Antibody substitutions against an ABM domain protein

The target is an ABM domain-containing protein from unclassified Chloroflexota: MPRIVVTAAVKDVEAWLKFKPELIAQMSAVASDGTSYVAMDGSNRVASTWDVPDMEAFQAAQTAASAEMAEAMERYGMIPPATVYIEK

The starting antibody Fv has a heavy chain (HC) and a light chain (LC), each numbered sequentially: VH: QVQLKESGPGLVQPSQTLSLTCTVSGFSLTSYTVNWVRQATGRGLEWMGGVWADGYEQYNSALKSRLTITRDTSKSQVFLKMHSLQSEDTATYYCAREGILGFLAYQYIDAWGQGTTVTVSS VL: DIQMTQSPASLSASLGETVTIECRASEDIYGWLAWYQQKPGKSPQLLIYNKNVLETGVPSRFSGSGSGTQYSLKINSLQSEDVASYFCQHALYQPLTFGGGTKLELK

In silico complex, binder last:
């Protein structure tokens, strides 16, 4: 099952971690097994990993729901943009 | 209104260093990735590198040894320095903004500068 | 790195014709593809992103399609203002790479 890594900067790492359940809900149609990571250097950079069984469906869902996702991420203090890495 | 404007010398001698400035308006450098892309006359587009919203810099591996991209977010400026110019570096140089779809950085370019032509004369 | 191959390199067509430009990626890009239009003497402009979504202000006679490694740009009912070079670009991961371009001219 393909996995992705999503990286971003946040305004407050603790606040970002508290909103993980909402992020999981926002991703739930196209991604599962979300796991969160913080930077060991103490910076405001964060990462998450996800199983994405259908990358084209993931791309289409992000296109269709982009305004909703942007509003949710602003509430979490995420600093756009997030970067997506794919498994090779 | 989103704008990007490139400035710098139009003529440079071989082996010299190119210094270009991209001045942006209508958006914050802390929110968008800005890239440099060049185009030799009548040829394709070549991505040179960019600086992400958070300040992370990425470079085309073919150019990385002689290329530095930096920015000053308070002046809304992105800079390009490229050492050891040769005639094949003659091109139009663009600064270009990556778009955001929802929250994700899509590495497509939704705004281009007008470009600045740099000629490396021998 | 993902290589982008574009065909044809040049194309002549008459007003009102439908034209198709092809773009091939060296590996699956899952629809993460953009098309740019560059009119003579101008900078490129985003035309289509995510393989088939038109950028704001782009006429509906432009459309994109494809999946996997094969993508197409279609221009229905060619107009004189469509004379330009067209470039595809994958948006999956760094480095960004562009197709070699297709120069479209009127007959």
């Amino acid at each position: 099952m393909p996995r992705i890594v999503v990286t971003a900067a946040v305004k407050d790492v603790e606040a970002w971690l508290k909103f993980k359940p909402e992020l999981i809900a926002q991703m739930s149609a196209v991604a599962s097994d979300g796991t969160s990571y913080v930077a060991m250097d103490g910076s405001n950079r964060v990462a998450s990993t996800w199983d994405v069984p259908d990358m084209e469906a993931f791309q289409a869902a992000q296109t269709a729901a982009s305004a909703e996702m942007a509003e949710a991420m602003e509430r979490y203090g995420m600093i756009p943009p997030a970067t997506v890495y794919i498994e090779k | 209104q989103v704008q990007l404007k490139e400035s710098g010398p139009g003529l440079v001698q071989p082996s010299q260093t190119l210094s270009l400035t991209c001045t942006v308006s209508g958006f914050s450098l802390t929110s968008y990735t800005v890239n440099w892309v060049r185009q030799a006359t009548g040829r394709g587009l070549e991505w040179m590198g960019g600086v992400w919203a958070d300040g992370y810099e990425q470079y085309n591996s073919a150019l990385k040894s002689r290329l530095t991209i930096t920015r000053d977010t308070s002046k809304s400026q992105v800079f390009l320095k490229m050492h050891s110019l040769q005639s094949e570096d003659t091109a139009t140089y663009y600064c270009a903004r990556e778009g955001i779809l929802g929250f994700l950085a899509y590495q497509y370019i939704d705004a281009w500068g007008q470009g600045t032509t740099v000629t490396v004369s021998s | 790195d993902i290589q982008m191959t574009q065909s044809p390199a040049s194309l002549s067509a008459s007003l009102g014709e439908t034209v198709t430009i092809e773009c091939r990626a060296s590996e699956d890009i899952y629809g993460w593809l953009a098309w740019y239009q560059q009119k003579p003497g101008k900078s490129p402009q985003l035309l289509i992103y995510n393989k088939n979504v038109l950028e704001t202000g782009v006429p509906s006679r432009f459309s994109g399609s494809g999946s996997g490694t094969q993508y197409s740009l279609k221009i229905n009912s060619l107009q004189s203002e469509d004379v330009a070079s067209y470039f595809c670009q994958h948006a999956l991961y760094q480095p960004l790479t562009f197709g070699g371009g297709t120069k479209l001219e009127l007959k």

Every structure and binding outcome here is computed, and none is measured.

Is HC A53P/G102S an upgrade on the starting design, our first template?

Prediction: No, more of a sidegrade. Proline in CDR-H2 settles against target P81, which alanine only grazed. Serine in CDR-H3 reaches target S66, but HC L101 loses its hold there, so the changes may offset each other. The template stays.

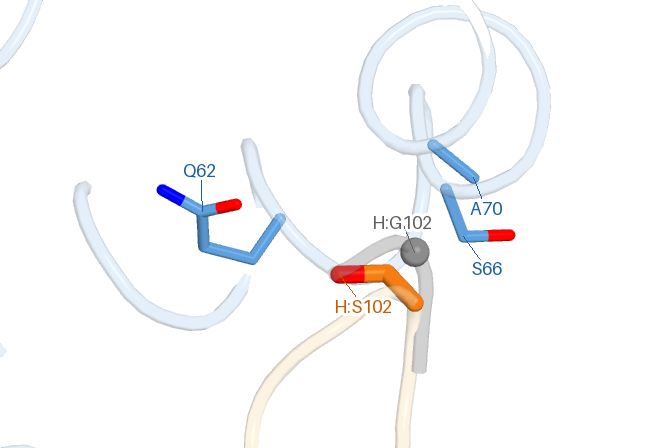
HC G102S near target Q62, S66 and A70, with the old side chain gray, the new one orange and the target blue. Only one of the repeated predictions is pictured each time, with dashes for its possible hydrogen bonds; the description keeps to bonds found in a majority of the models.

Would you judge HC D54W/L104I a gain or a loss for binding?

Prediction: Seemingly neither; a wash. Tryptophan in CDR-H2 lies against target R45, which aspartate hardly reached. Isoleucine in CDR-H3 keeps leucine's contacts with target Q62 and V84 but gives up F58. Neither substitution is kept.

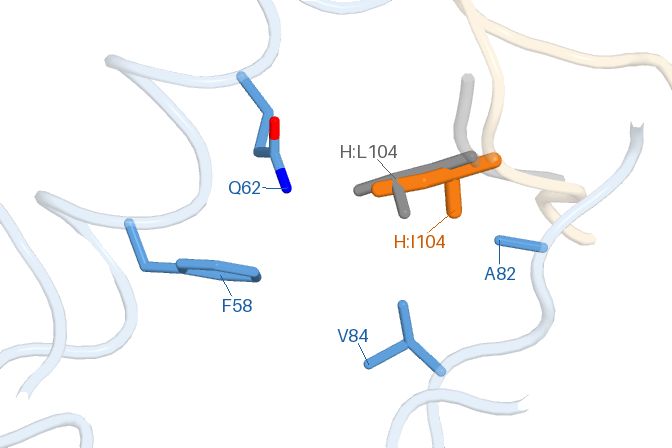
HC L104I near target F58, Q62, A82 and V84.

True or false: HC L101G with LC W32Y weakens binding.

Prediction: False; binding barely shifts. Glycine gives up leucine's contacts with target T63 and S66, while the smaller ring in CDR-L1 keeps target Q59 but loses F58. The lost contacts may be dispensable, or something may compensate. The template is unchanged.

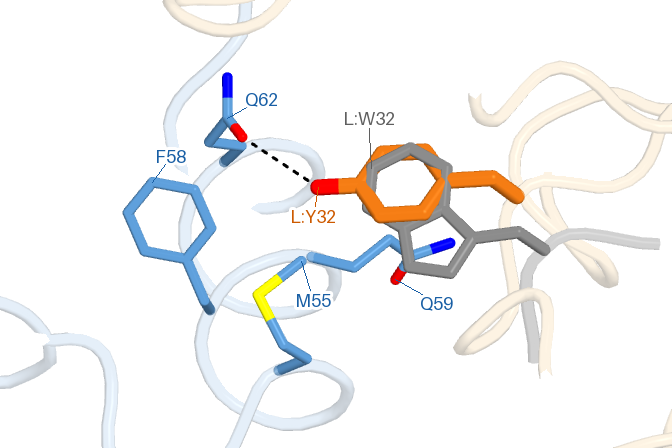
LC W32Y near target M55, F58, Q59 and Q62.

Might LC Y30G make this a weaker binder?

Prediction: Yes, a weaker binder. The CDR-L1 tyrosine rests against M55 and E56 on a target helix, whereas glycine only skims E56 and Q59. Losing the ring's broad surface probably explains the drop, and tyrosine stays.

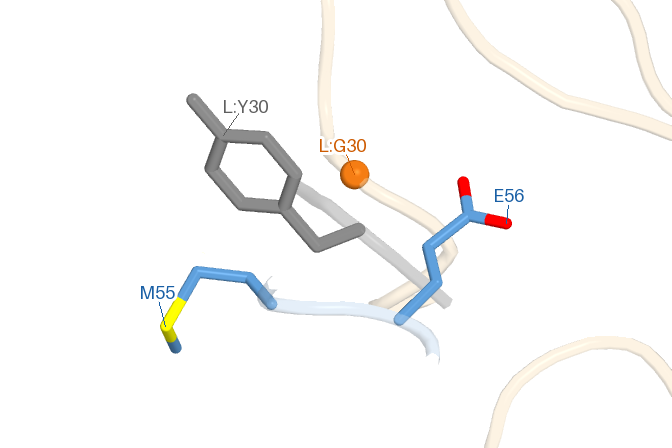
LC Y30G near target M55 and E56.

Is HC L101I with LC Y30W an upgrade?

Prediction: No, a sidegrade, and it is set aside. Isoleucine sits more loosely than leucine against target T63 and S66. Tryptophan keeps target M55 but loses E56, as does the backbone hydrogen bond from LC G68. Another aromatic ring seems acceptable at LC 30.

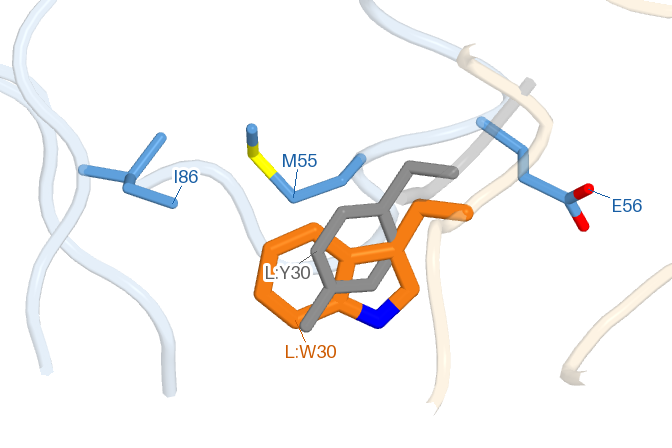
LC Y30W near target M55, E56 and I86.

In your view, is HC S31V a gain or a loss?

Prediction: Seemingly a wash. The CDR-H1 serine merely brushes target P80 and P81, and valine brushes only P81. This position is probably too peripheral for added hydrophobic surface to help, so the template stands.

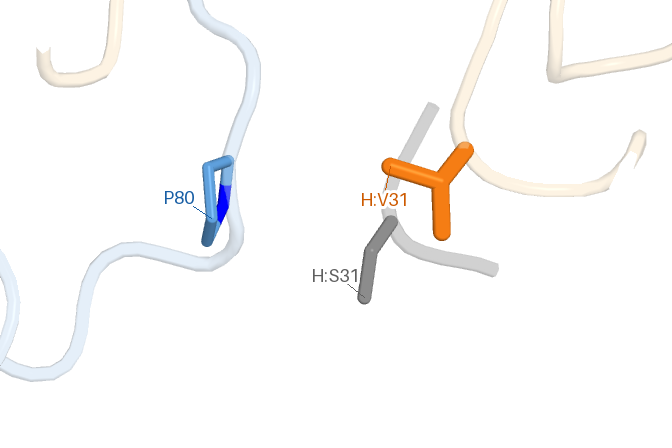
HC S31V near target P80.

True or false: LC W32Y/A91S weakens binding.

Prediction: False, it becomes a stronger binder and the new template. Tyrosine again keeps target Q59 and loses F58, while HC L104 gains contact with target A82. Neither alanine nor serine at LC 91, in CDR-L3, touches the target steadily. The contacts do not clearly explain the gain, and since LC W32Y was neutral with a different partner, credit belongs to the pair.

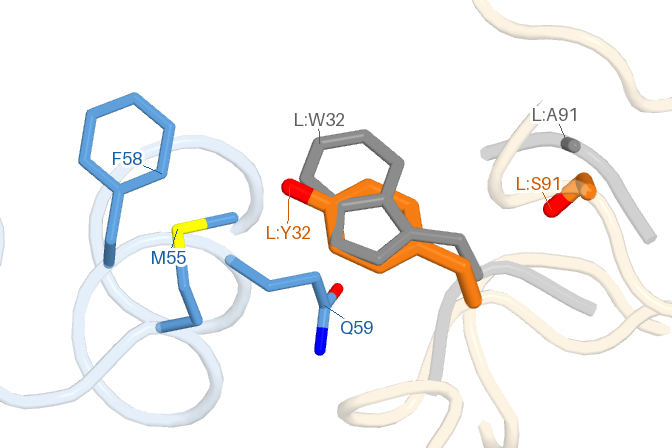
LC W32Y/A91S with target M55, F58 and Q59.

Could you tell me whether LC V53F weakens binding?

Prediction: Not weaker; stronger, in fact. Valine in CDR-L2 scarcely reaches target T63, but phenylalanine covers both T63 and A64. LC Y49 and N50 also close against T63. A broad ring plausibly suits these small helix side chains, which leave room for it to lie close. The substitution joins the template.

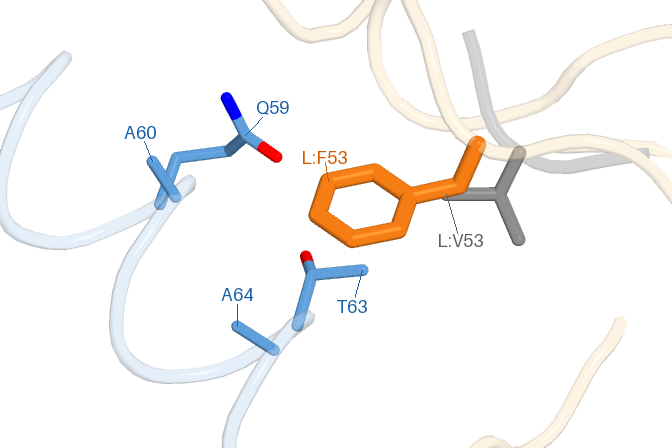
LC V53F near target Q59, A60, T63 and A64.

Is HC F103W/Y108F an upgrade?

Prediction: No, another sidegrade. Tryptophan in CDR-H3 preserves phenylalanine's contacts with target M73, M78 and A82, including the backbone hydrogen bond to A82. It also reaches target V6 and M69 and hydrogen-bonds to Q62. HC 108 has no lasting contact either way. More contacts need not mean a better design, and the template stays.

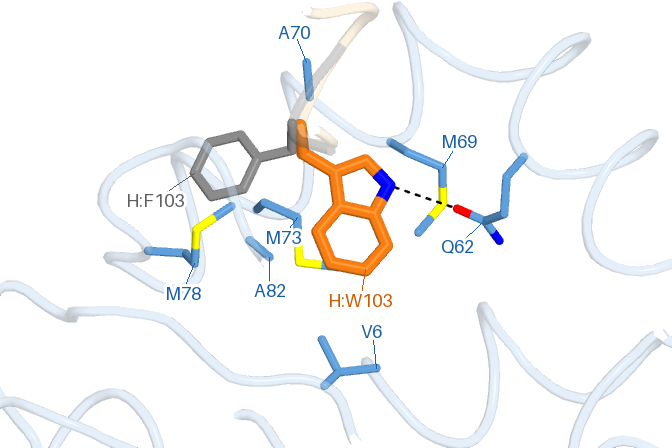
HC F103W among target V6, Q62, M69, A70, M73, M78 and A82.

Would you call HC G102V a gain or a loss?

Prediction: Seemingly a large loss, so glycine stays. Valine presses against target S66 and M69, where glycine only grazed the helix. Elsewhere, the LC K51 salt bridge to target E56 and the LC Y30 backbone hydrogen bond to target Q59 disappear. Serine was tolerated here in an earlier pair, so valine's branched bulk may be what shifts the binder.

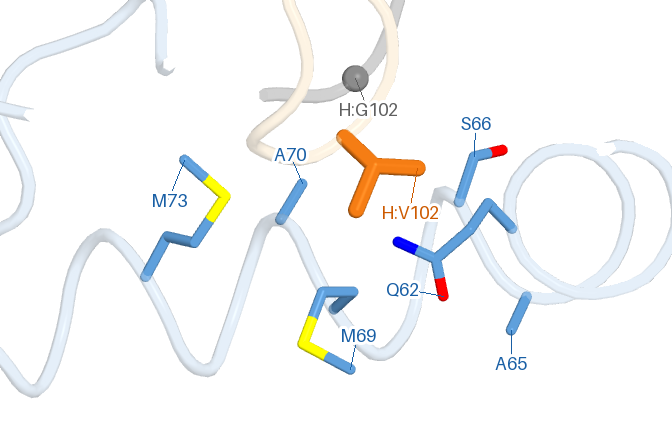
HC G102V near target Q62, S66, M69, A70 and M73.

True or false: HC S31A with LC K51Y weakens binding.

Prediction: True, it becomes weaker and is dropped. Alanine brushes target P81 much as serine did. Tyrosine in CDR-L2 trades lysine's salt bridge to target E56 for a glancing contact with Q59. Since HC 31 tolerated valine, the lost charge pair is the likelier cause, though it is not tested alone.

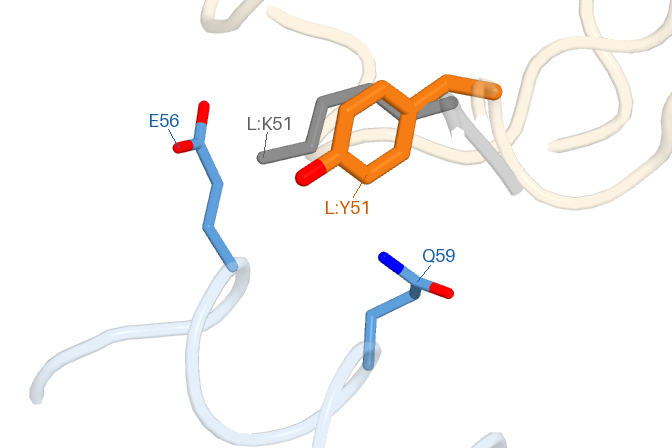
LC K51Y near target E56 and Q59.

I wonder whether LC Y49N/L92V makes this a weaker binder.

Prediction: Yes, much weaker. Asparagine loses the framework tyrosine's contact with target T63, and valine in CDR-L3 barely reaches target I86, which leucine lay against. The LC K51 salt bridge also breaks, and LC D28 comes close to the like-charged target E56. Shortening both side chains may unseat the light chain, though their shares cannot be separated. The template stands.

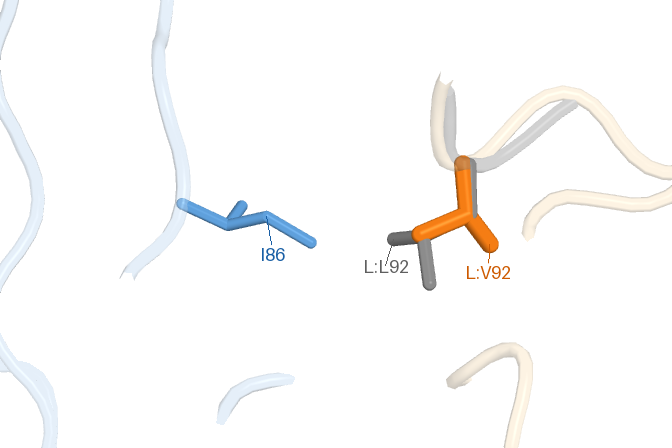
LC L92V near target I86.

Is LC Y30F/F53H an upgrade?

Prediction: No, more of a sidegrade, and it is not kept. Phenylalanine holds target M55 and E56, although the backbone hydrogen bond to Q59 goes. Histidine keeps target T63 but loses A64, and LC Y49 slips off T63. The tyrosine hydroxyl at LC 30 appears dispensable, and a smaller, polar ring seems tolerable at LC 53.

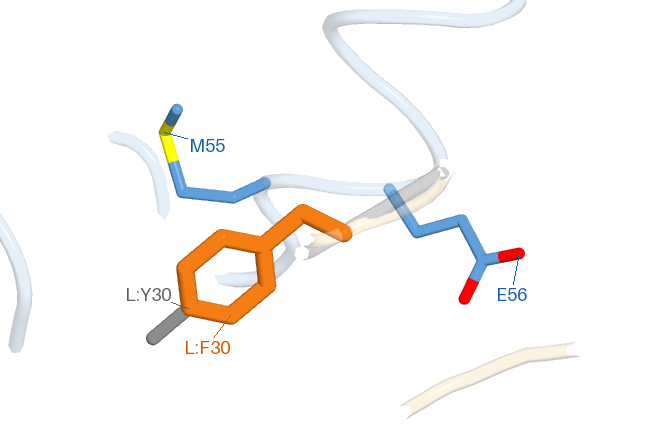
LC Y30F near target M55 and E56.

Is LC Y30N, as you see it, a gain or a loss?

Prediction: Seemingly a large loss, so tyrosine remains. Asparagine still contacts target M55 and E56 but loses the backbone hydrogen bond to Q59. The phenylalanine design lost that bond without harm, so the contacts alone do not explain this. Taken together, the variants suggest that this site needs an aromatic face, which suits methionine better than a small amide does.

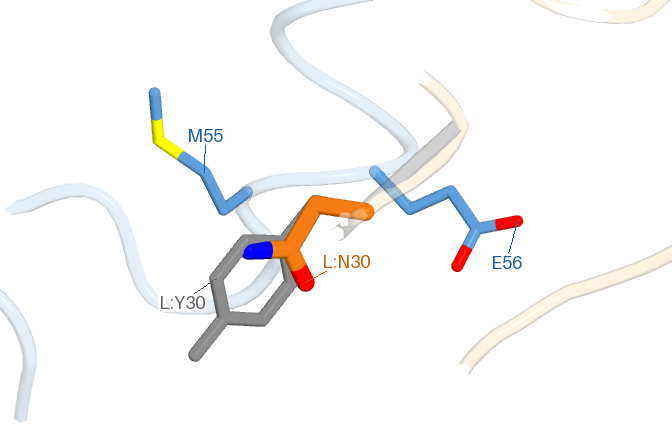
LC Y30N near target M55 and E56.

True or false: HC G99A/L104V weakens binding.

Prediction: False, it becomes stronger, and both substitutions enter the template. HC 99 has no steady target contact before or after. Valine only skims target Q62, A82 and V84, which leucine pressed against, and HC L101 loses target T63. These contacts do not account for the gain. Alanine might stiffen CDR-H3, or valine might let it sit more comfortably, but neither is tested alone.

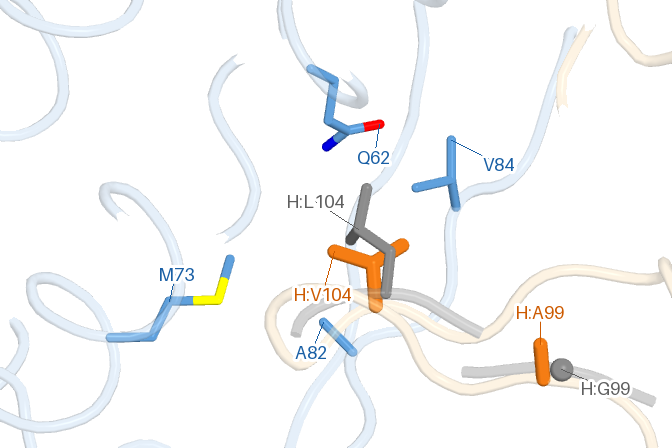
HC G99A/L104V with target Q62, M73, A82 and V84.

Might LC Y49F/F53L make this a weaker binder?

Prediction: Yes, a weaker binder, and the template stays. Phenylalanine at LC 49 loses tyrosine's contact with target T63, and LC N50 loosens there too. Leucine keeps T63 but loses A64. The histidine design also lost A64 and the LC 49 contact without a penalty, so the missing ring at LC 53 or hydroxyl at LC 49 may matter more than those contacts.

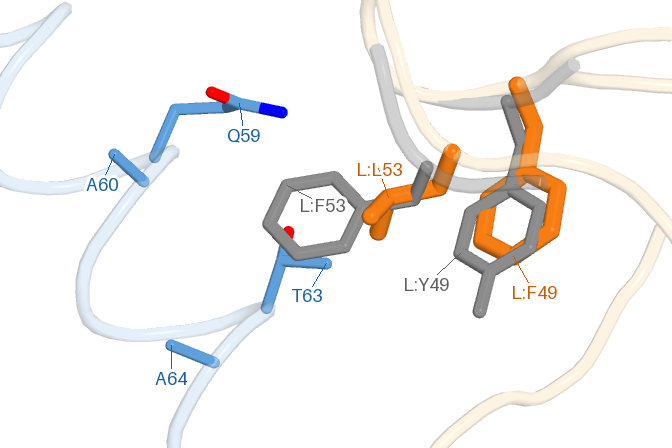
LC Y49F/F53L near target Q59, A60, T63 and A64.

The best design carries HC G99A/L104V and LC W32Y/V53F/A91S. It is predicted to bind far better than the start, with a confidently modelled interface.

Its sequence is: VH: QVQLKESGPGLVQPSQTLSLTCTVSGFSLTSYTVNWVRQATGRGLEWMGGVWADGYEQYNSALKSRLTITRDTSKSQVFLKMHSLQSEDTATYYCAREAILGFVAYQYIDAWGQGTTVTVSS VL: DIQMTQSPASLSASLGETVTIECRASEDIYGYLAWYQQKPGKSPQLLIYNKNFLETGVPSRFSGSGSGTQYSLKINSLQSEDVASYFCQHSLYQPLTFGGGTKLELK

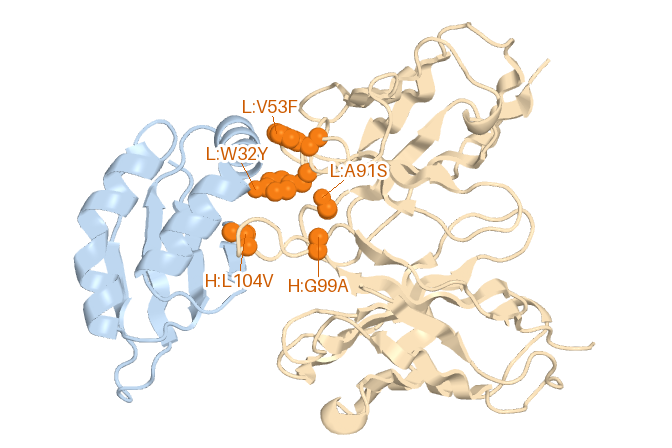
The final complex, with the target pale blue, the binder pale orange and the substituted side chains as orange spheres.

What does this target want? Along its helix, the predictions favor an aromatic ring at LC 30 against target M55 and E56, a positive charge at LC 51 for E56, and a ring at LC 53 over T63 and A64. LC Y32 and N50 meet target Q59, while LC Y49 and N50 surround T63. LC L92 and Y93 supply hydrophobic cover for target I86.

In CDR-H3, the models favor a large aromatic at HC 103 near target M73, backbone hydrogen bonds from HC 103 and 105 to target A82, and nonpolar HC I100 and A105 against target P81. HC 102 is best kept very small. The pairs HC A99/V104 and LC Y32/S91 are each favored as a unit.

The predictions argue against glycine or asparagine at LC 30 and valine at HC 102. On evidence from paired substitutions, they also discourage removing the charge at LC 51, shortening LC 49 and 92 together, or combining LC Y49F with F53L.